The target is a glutaredoxin family protein.

Target sequence: MKMKPKARVVLYSKPGCHLCEEMKEEMNRAGCSDLYELEEINIEDDSDLFARYRYEIPVLSINGVEAFRHHLRADEFRNYVTGLVKP

Starting minibinder sequence: GLLSKKERKRREAERVIKEILREVVGDRDVAEALRRDPSLKEELVRKFKERFRGYSEDEIDYFLRLLLSLISDGKSPSEIIRRVGEAIEAQ

Computed backbone of the complex, before any changes:
Amino acid sequence: MKMKPKARVVLYSKPGCHLCEEMKEEMNRAGCSDLYELEEINIEDDSDLFARYRYEIPVLSINGVEAFRHHLRADEFRNYVTGLVKP
Amino acid sequence: GLLSKKERKRREAERVIKEILREVVGDRDVAEALRRDPSLKEELVRKFKERFRGYSEDEIDYFLRLLLSLISDGKSPSEIIRRVGEAIEAQ
């Protein structure tokens, strides 16, 4: 069996962000965690990130491209990730 | 009988949100207006923070994130007002 490539997923968020928690719940529901690696970035740790994303989080970038903002649906997320890692 | 405390809170929130949207974008499509003129988003945020000063900074940030997400989704003004008012009522 070939090793599958993994998508690189970056989530801009912060502690206590209701919509961010909802987005993470949808990502888990999608059932494709074996196809990507997740990095969460707390925007509070960088004043430029906070200024840029304070009213926009959650923002999700995949392989360096913004793919979702504010919310996502589990099926849309799964289809997006699968399309990046499967020929 | 009397409206519940929560219902009065929601109705007041809805009235205020409606006033803010009308002041910032008038009768224009709110999603289109904000896309074409980023300064309107800043005005919307400023007016929202002014009118809801009695809430914590974290609460106001949550309400604004929800408001902006609904606008981005193309929801109607009445649905935006209802959904954000419900979130404010729940706090």
């Amino acid at each position: 069996m070939k090793m599958k490539p993994k998508a690189r997923v970056v989530l801009y968020s912060k502690p206590g962000c209701h919509l961010c928690e909802e987005m993470k719940e949808e990502m888990n529901r999608a059932g494709c965690s074996d196809l990507y690696e997740l990095e969460e970035i707390n925007i509070e740790d960088d004043s430029d990130l906070f200024a840029r994303y304070r009213y926009e989080i959650p923002v999700l970038s995949i392989n360096g491209v913004e793919a979702f903002r504010h919310h996502l649906r589990a099926d849309e997320f799964r289809n997006y990730v699968t399309g990046l890692v499967k020929p | 009988g009397l409206l519940s405390k929560k219902e009065r809170k929601r109705r007041e929130a809805e009235r205020v949100i409606k006033e803010i949207l009308r002041e910032v974008v008038g009768d224009r499509d709110v999603a289109e207006a904000l896309r074409r003129d980023p300064s309107l988003k800043e005005e919307l945020v400023r007016k929202f923070k002014e009118r809801f000063r009695g809430y914590s900074e974290d609460e106001i940030d949550y309400f604004l994130r929800l408001l902006l997400s609904l606008i981005s989704d193309g929801k109607s003004p009445s649905e935006i007002i209802r959904r954000v008012g419900e979130a404010i009522e729940a706090q």

All structures and binding effects described here are computed predictions, not laboratory measurements.

Q: Does the binder substitution D61E make the association with the target less stable?

A: Yes, the predicted association is less stable. D61, on the binder's fourth helix, rests against target R54 and forms a salt bridge with it. Glutamate keeps the charge but adds a carbon, and the variant cannot be placed reliably on the target, which suggests that reach matters here. The starting design remains the parent sequence, on which the next variant is built.

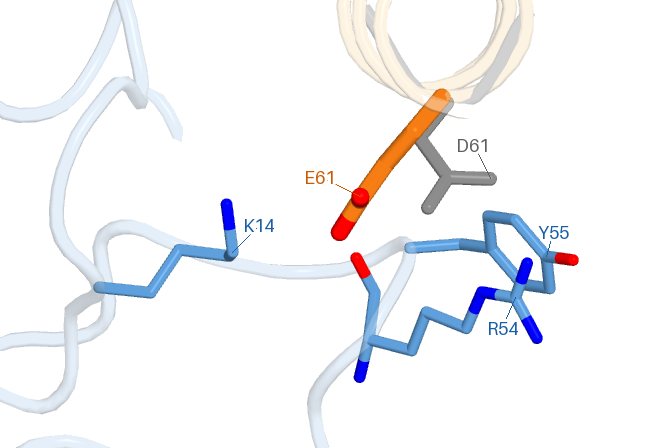
D61E laid onto the starting pose, with the old side chain in gray, the new one in orange and target K14, R54 and Y55 in blue. In every panel, a dashed line is a polar contact in that particular model; the text follows the consensus of the predictions, so the two can differ.

Q: What's the verdict on L68F?

A: Very favourable: predicted binding improves greatly. Binder L68, also on helix 4, only grazes target Y55, E56 and H70. Phenylalanine settles against that tyrosine, so its broad ring probably turns a marginal contact into a useful one. L68F joins the parent sequence.

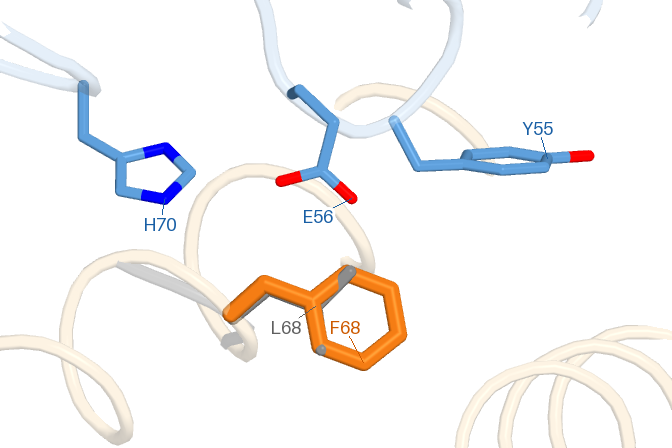
L68F beside target Y55, E56 and H70.

Q: In what direction, if any, would R65M move binding?

A: Downward, in the prediction. Binder R65 lies against target Y55 and I57 and hydrogen-bonds to the backbone of target R54. Methionine preserves the packing but has no side-chain donor, so the lost hydrogen bond is the likely cost. R65 stays.

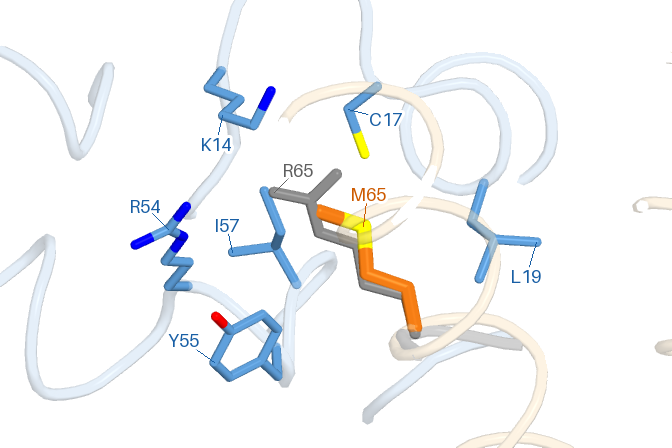
R65M with target residues including R54, Y55 and I57.

Q: Will D73E let the binder engage the target more strongly?

A: No, it is expected to engage about as strongly. Either acid at this helix 4 position touches target H71 and hydrogen-bonds to it, so the contact appears to tolerate the extra length. The parent sequence keeps D73.

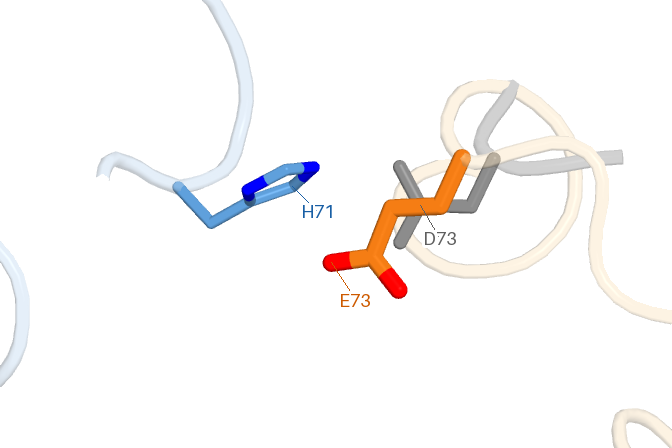
D73E next to target H71.

Q: Which bin does L66E/S69T belong in: stronger binder, weaker binder or no change?

A: A much weaker predicted binder. In the parent sequence, L66 brushes target L19 and S69 sits against target H70, whereas the variant has no dependable binding pose. A charge beside a leucine could be costly, as could a branched threonine within the helix, but their effects cannot be separated. Neither is kept.

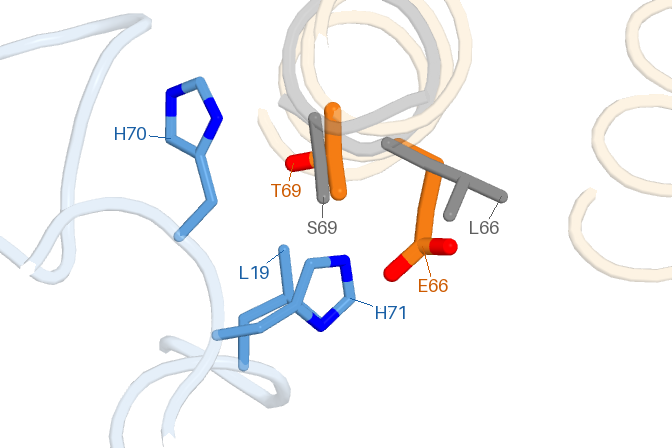
L66E/S69T with target L19, H70 and H71.

Q: Is F68Q likely to improve, impair or maintain binding?

A: It is predicted to impair binding severely. The binder loses the ring that lay against target Y55, and its placement becomes uncertain. Glutamine presumably gives up that packing without making a well-positioned contact in return. F68 stays.

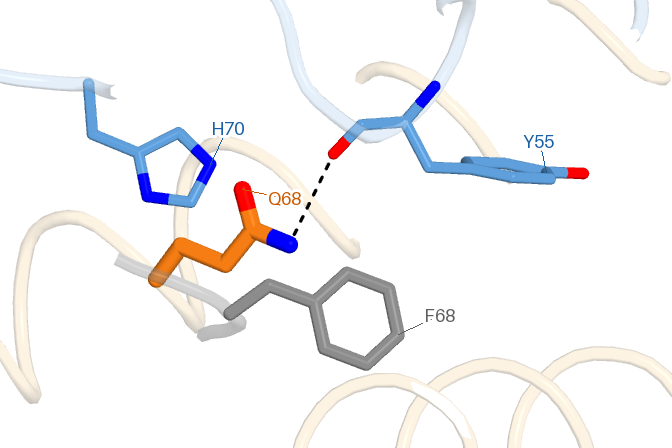
F68Q near target Y55 and H70.

Q: Does K49E/D61N make the association less stable?

A: Yes, the modelled association is far less stable. Binder K49, on helix 3, hydrogen-bonds to target Y55 but sits near the like charge of target R54, while binder D61 pairs with that arginine and touches the tyrosine.

Glutamate at 49 could in principle ease the repulsion, yet no convincing complex emerges. Losing the salt bridge, the lysine's hydrogen bond or both may be responsible. The pair is dropped.

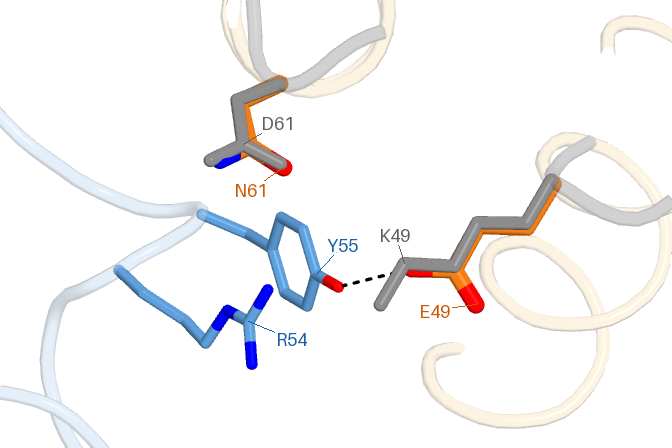
K49E/D61N with target R54 and Y55.

Q: What's the verdict on V45K/Y62Q?

A: Unfavourable, with much weaker predicted binding. Binder V45, on helix 3, contacts target Y55, and binder Y62, on helix 4, covers target H18 and L19. Both give way to flexible polar side chains, and the pose becomes unreliable. Either patch of packing could be the important loss, and the parent sequence is unchanged.

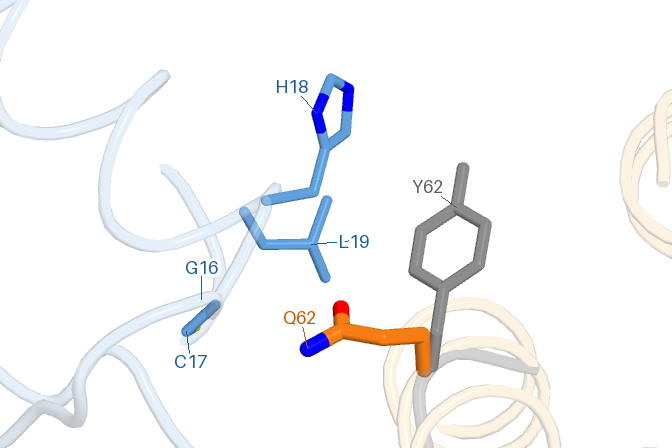
Y62Q laid onto the parent pose, beside target G16, C17, H18 and L19.

Q: Which way, if at all, would Y62L/F68H move binding?

A: Sharply downward, as computed. Leucine replaces the binder's ring at target H18 and L19, while a smaller, more polar ring replaces the one at target Y55. Poorer packing at either site is plausible, but there is no trustworthy pose to check. Both substitutions are discarded.

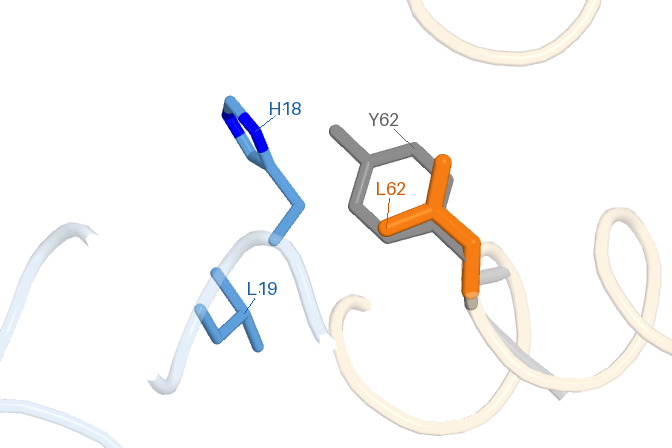
Y62L laid onto the parent pose, beside target H18 and L19.

Q: Will L64F let the binder engage the target more strongly?

A: No, less strongly, according to the prediction. On binder helix 4, leucine and phenylalanine both lean on target Y55, so the contacts don't explain the decline. The larger ring may simply fit less comfortably. L64 stays.

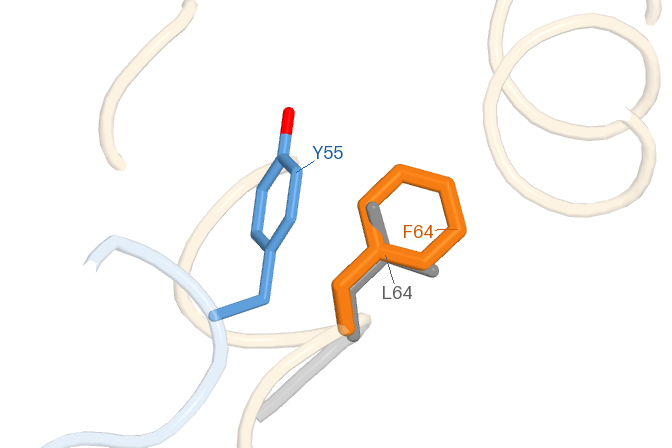
L64F next to target Y55.

Q: Stronger binder, weaker binder or no change: where does K49Q/R65Y fall?

A: Weaker binder, by a wide predicted margin. The variant replaces two of the binder's hydrogen-bond donors, K49 to target Y55 and R65 to the backbone of target R54, and finds no clear docking position. A rigid tyrosine might struggle to reproduce the backbone bond, though the lysine's loss could matter too. Neither substitution goes forward.

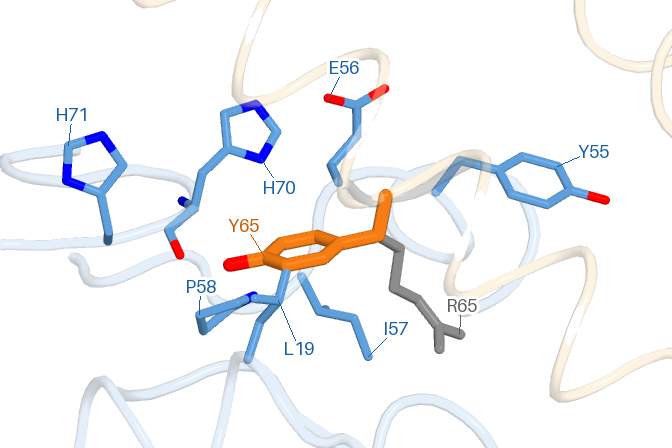
R65Y laid onto the parent pose, with target residues including Y55, E56 and I57.

Q: Should V45K alone improve, impair or maintain binding?

A: It is expected to impair binding greatly. The binder's compact valine against target Y55 becomes a long, charged lysine, and the complex is no longer well defined. This spot probably suits a small nonpolar group. V45K is enough to account for the V45K/Y62Q result, leaving the effect of Y62Q unknown. V45 stays.

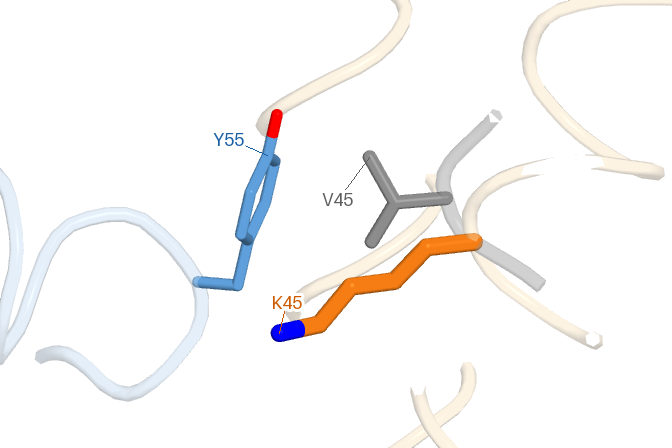
V45K beside target Y55.

Q: Does R65Q make the association less stable?

A: No, the predicted association becomes more stable. Like arginine, glutamine hydrogen-bonds to the backbone of target R54 and lies against target Y55, although the contact with target I57 drops out in this model.

No added contact explains the gain. One reading is that glutamine removes a positive charge near target K14 and R54 while keeping the bond that methionine could not make. R65Q enters the parent sequence alongside L68F.

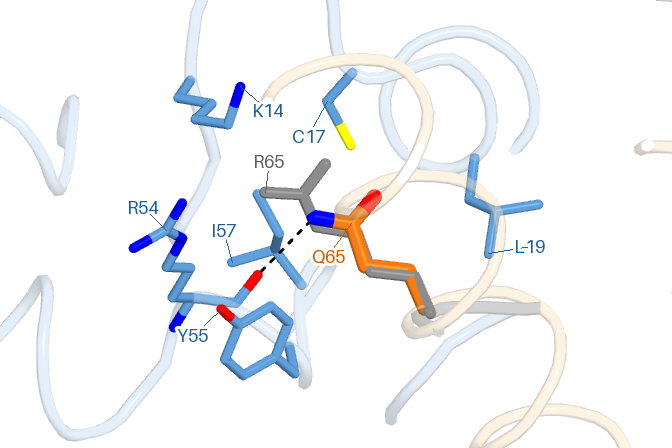
R65Q with target residues including K14, R54, Y55 and I57.

Q: What's the verdict on S69Q?

A: Neutral: predicted binding is about the same. Binder S69 touches target H70. Glutamine reaches both target H70 and H71 and hydrogen-bonds to the backbone of the former, while binder Q65 picks up target I57. The cost of ordering a longer side chain may offset these extra contacts. S69 stays.

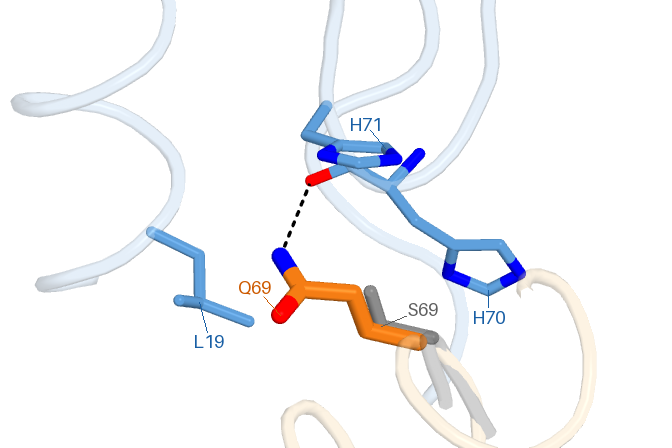
S69Q near target L19, H70 and H71.

Q: In what direction, if any, would K49R move binding?

A: In neither direction; computed binding stays roughly put. Arginine keeps the binder's hydrogen bond to target Y55, but also the positive charge near target R54, so the trade-off looks unchanged. The parent sequence retains K49.

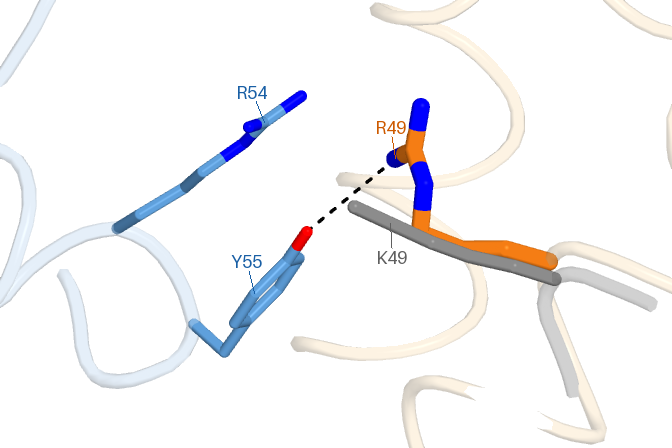
K49R beside target R54 and Y55.

Q: Will F68N/L70V let the binder engage the target more strongly?

A: Yes, more strongly in the prediction. Binder position 68 trades ring packing against target Y55 for a hydrogen bond to that residue's backbone. Asparagine is one carbon shorter than glutamine, which may place its amide where that of F68Q could not sit.

Binder position 70 makes no lasting target contact as leucine or valine, but it could affect how helix 4 sits, so the credit belongs to the pair. Both join the parent sequence.

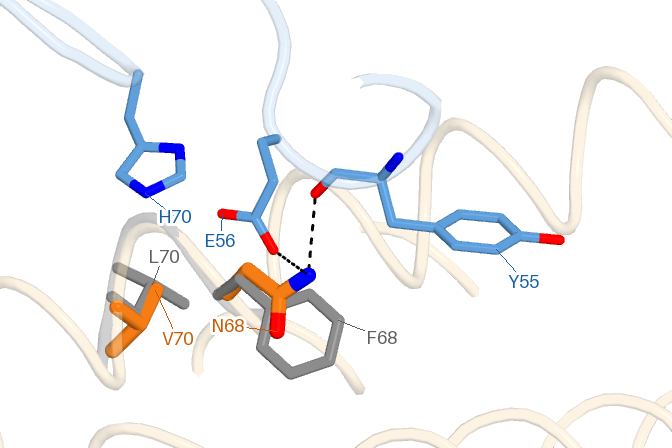
F68N/L70V with target Y55, E56 and H70.

Q: Does K5E sort as a stronger binder, a weaker binder or no change?

A: Essentially no predicted change. Position 5 is on the binder's first helix, and neither side chain makes steady contact with the target, which probably explains why reversing the charge matters so little. K5 stays.

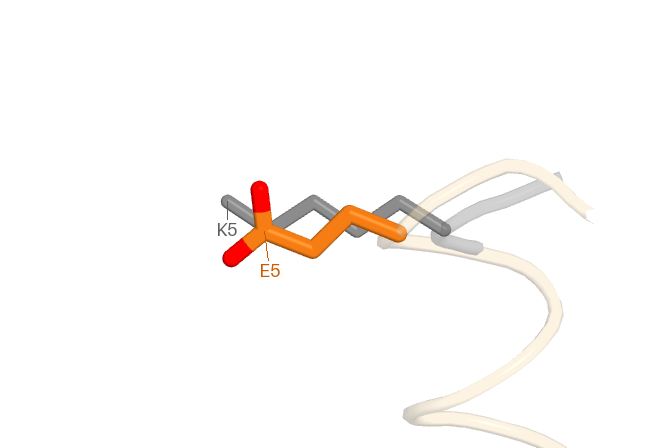
K5E, with no target residue near enough to draw.

Q: Is D58N likely to improve, impair or maintain binding?

A: It is predicted to maintain binding. Aspartate and asparagine at this helix 4 position both just skim target K14, suggesting that the charge contributes little at such a glancing contact. The parent sequence keeps D58.

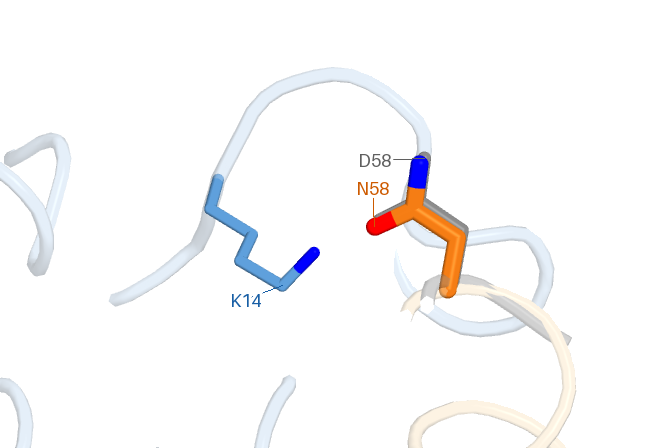
D58N near target K14.

Q: Does S72P make the association less stable?

A: Yes, the computed association is much less stable. Binder S72 only brushes target H70, and proline makes no steady contact. Next door, however, binder D73 loses both its hydrogen bond and its packing with target H71, while binder S69 gains a hydrogen bond to that histidine. Proline lacks the backbone NH that a helix relies on, so it probably distorts this end of helix 4. S72 stays.

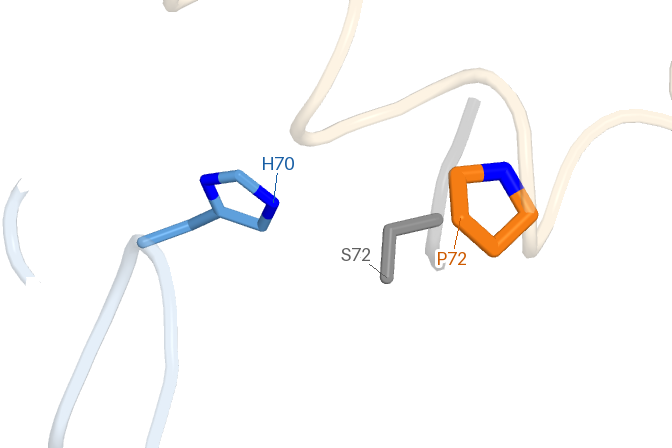
S72P beside target H70.

The best design overall is the variant that introduced F68N/L70V. Relative to the start it carries R65Q/L68N/L70V, and it is predicted to bind far better, with a confidently modelled interface.

Final sequence: GLLSKKERKRREAERVIKEILREVVGDRDVAEALRRDPSLKEELVRKFKERFRGYSEDEIDYFLQLLNSVISDGKSPSEIIRRVGEAIEAQ

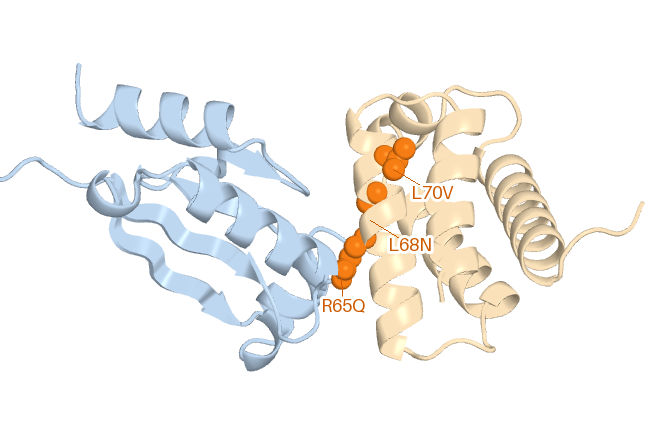
The final complex, with the target in pale blue, the binder in pale orange and the R65Q/L68N/L70V side chains as orange spheres.

So what does this target want from a binder? The predictions favour an interface built around target Y55, with binder helices 3 and 4 supplying modest aliphatic side chains at V45 and L64 and a hydrogen bond from lysine or arginine at 49. They also favour neutral amides that reach the target's backbone: binder Q65 bonds to target R54 while touching target Y55 and I57 in the final model, and binder N68, tested only with V70, bonds to target Y55. Phenylalanine packing is another workable option at 68.

Around this centre, the favoured design meets charge with opposite charge. Binder D61 pairs with target K14 and R54, and binder E57 and K41, neither of which was varied, pair with target R54 and E56 respectively. Binder Y62 lays its ring over target H18 and L19, though it was never changed alone. Serine or glutamine at binder 69 serves for target H70, and either acid at binder 73 serves for target H71.

The predictions argue against lysine at binder 45, a longer acid at 61, phenylalanine at 64, losing the backbone hydrogen bond from 65, glutamine at 68 and proline at 72. Near target R54 and Y55, they favour choosing a side chain's length as carefully as its chemistry.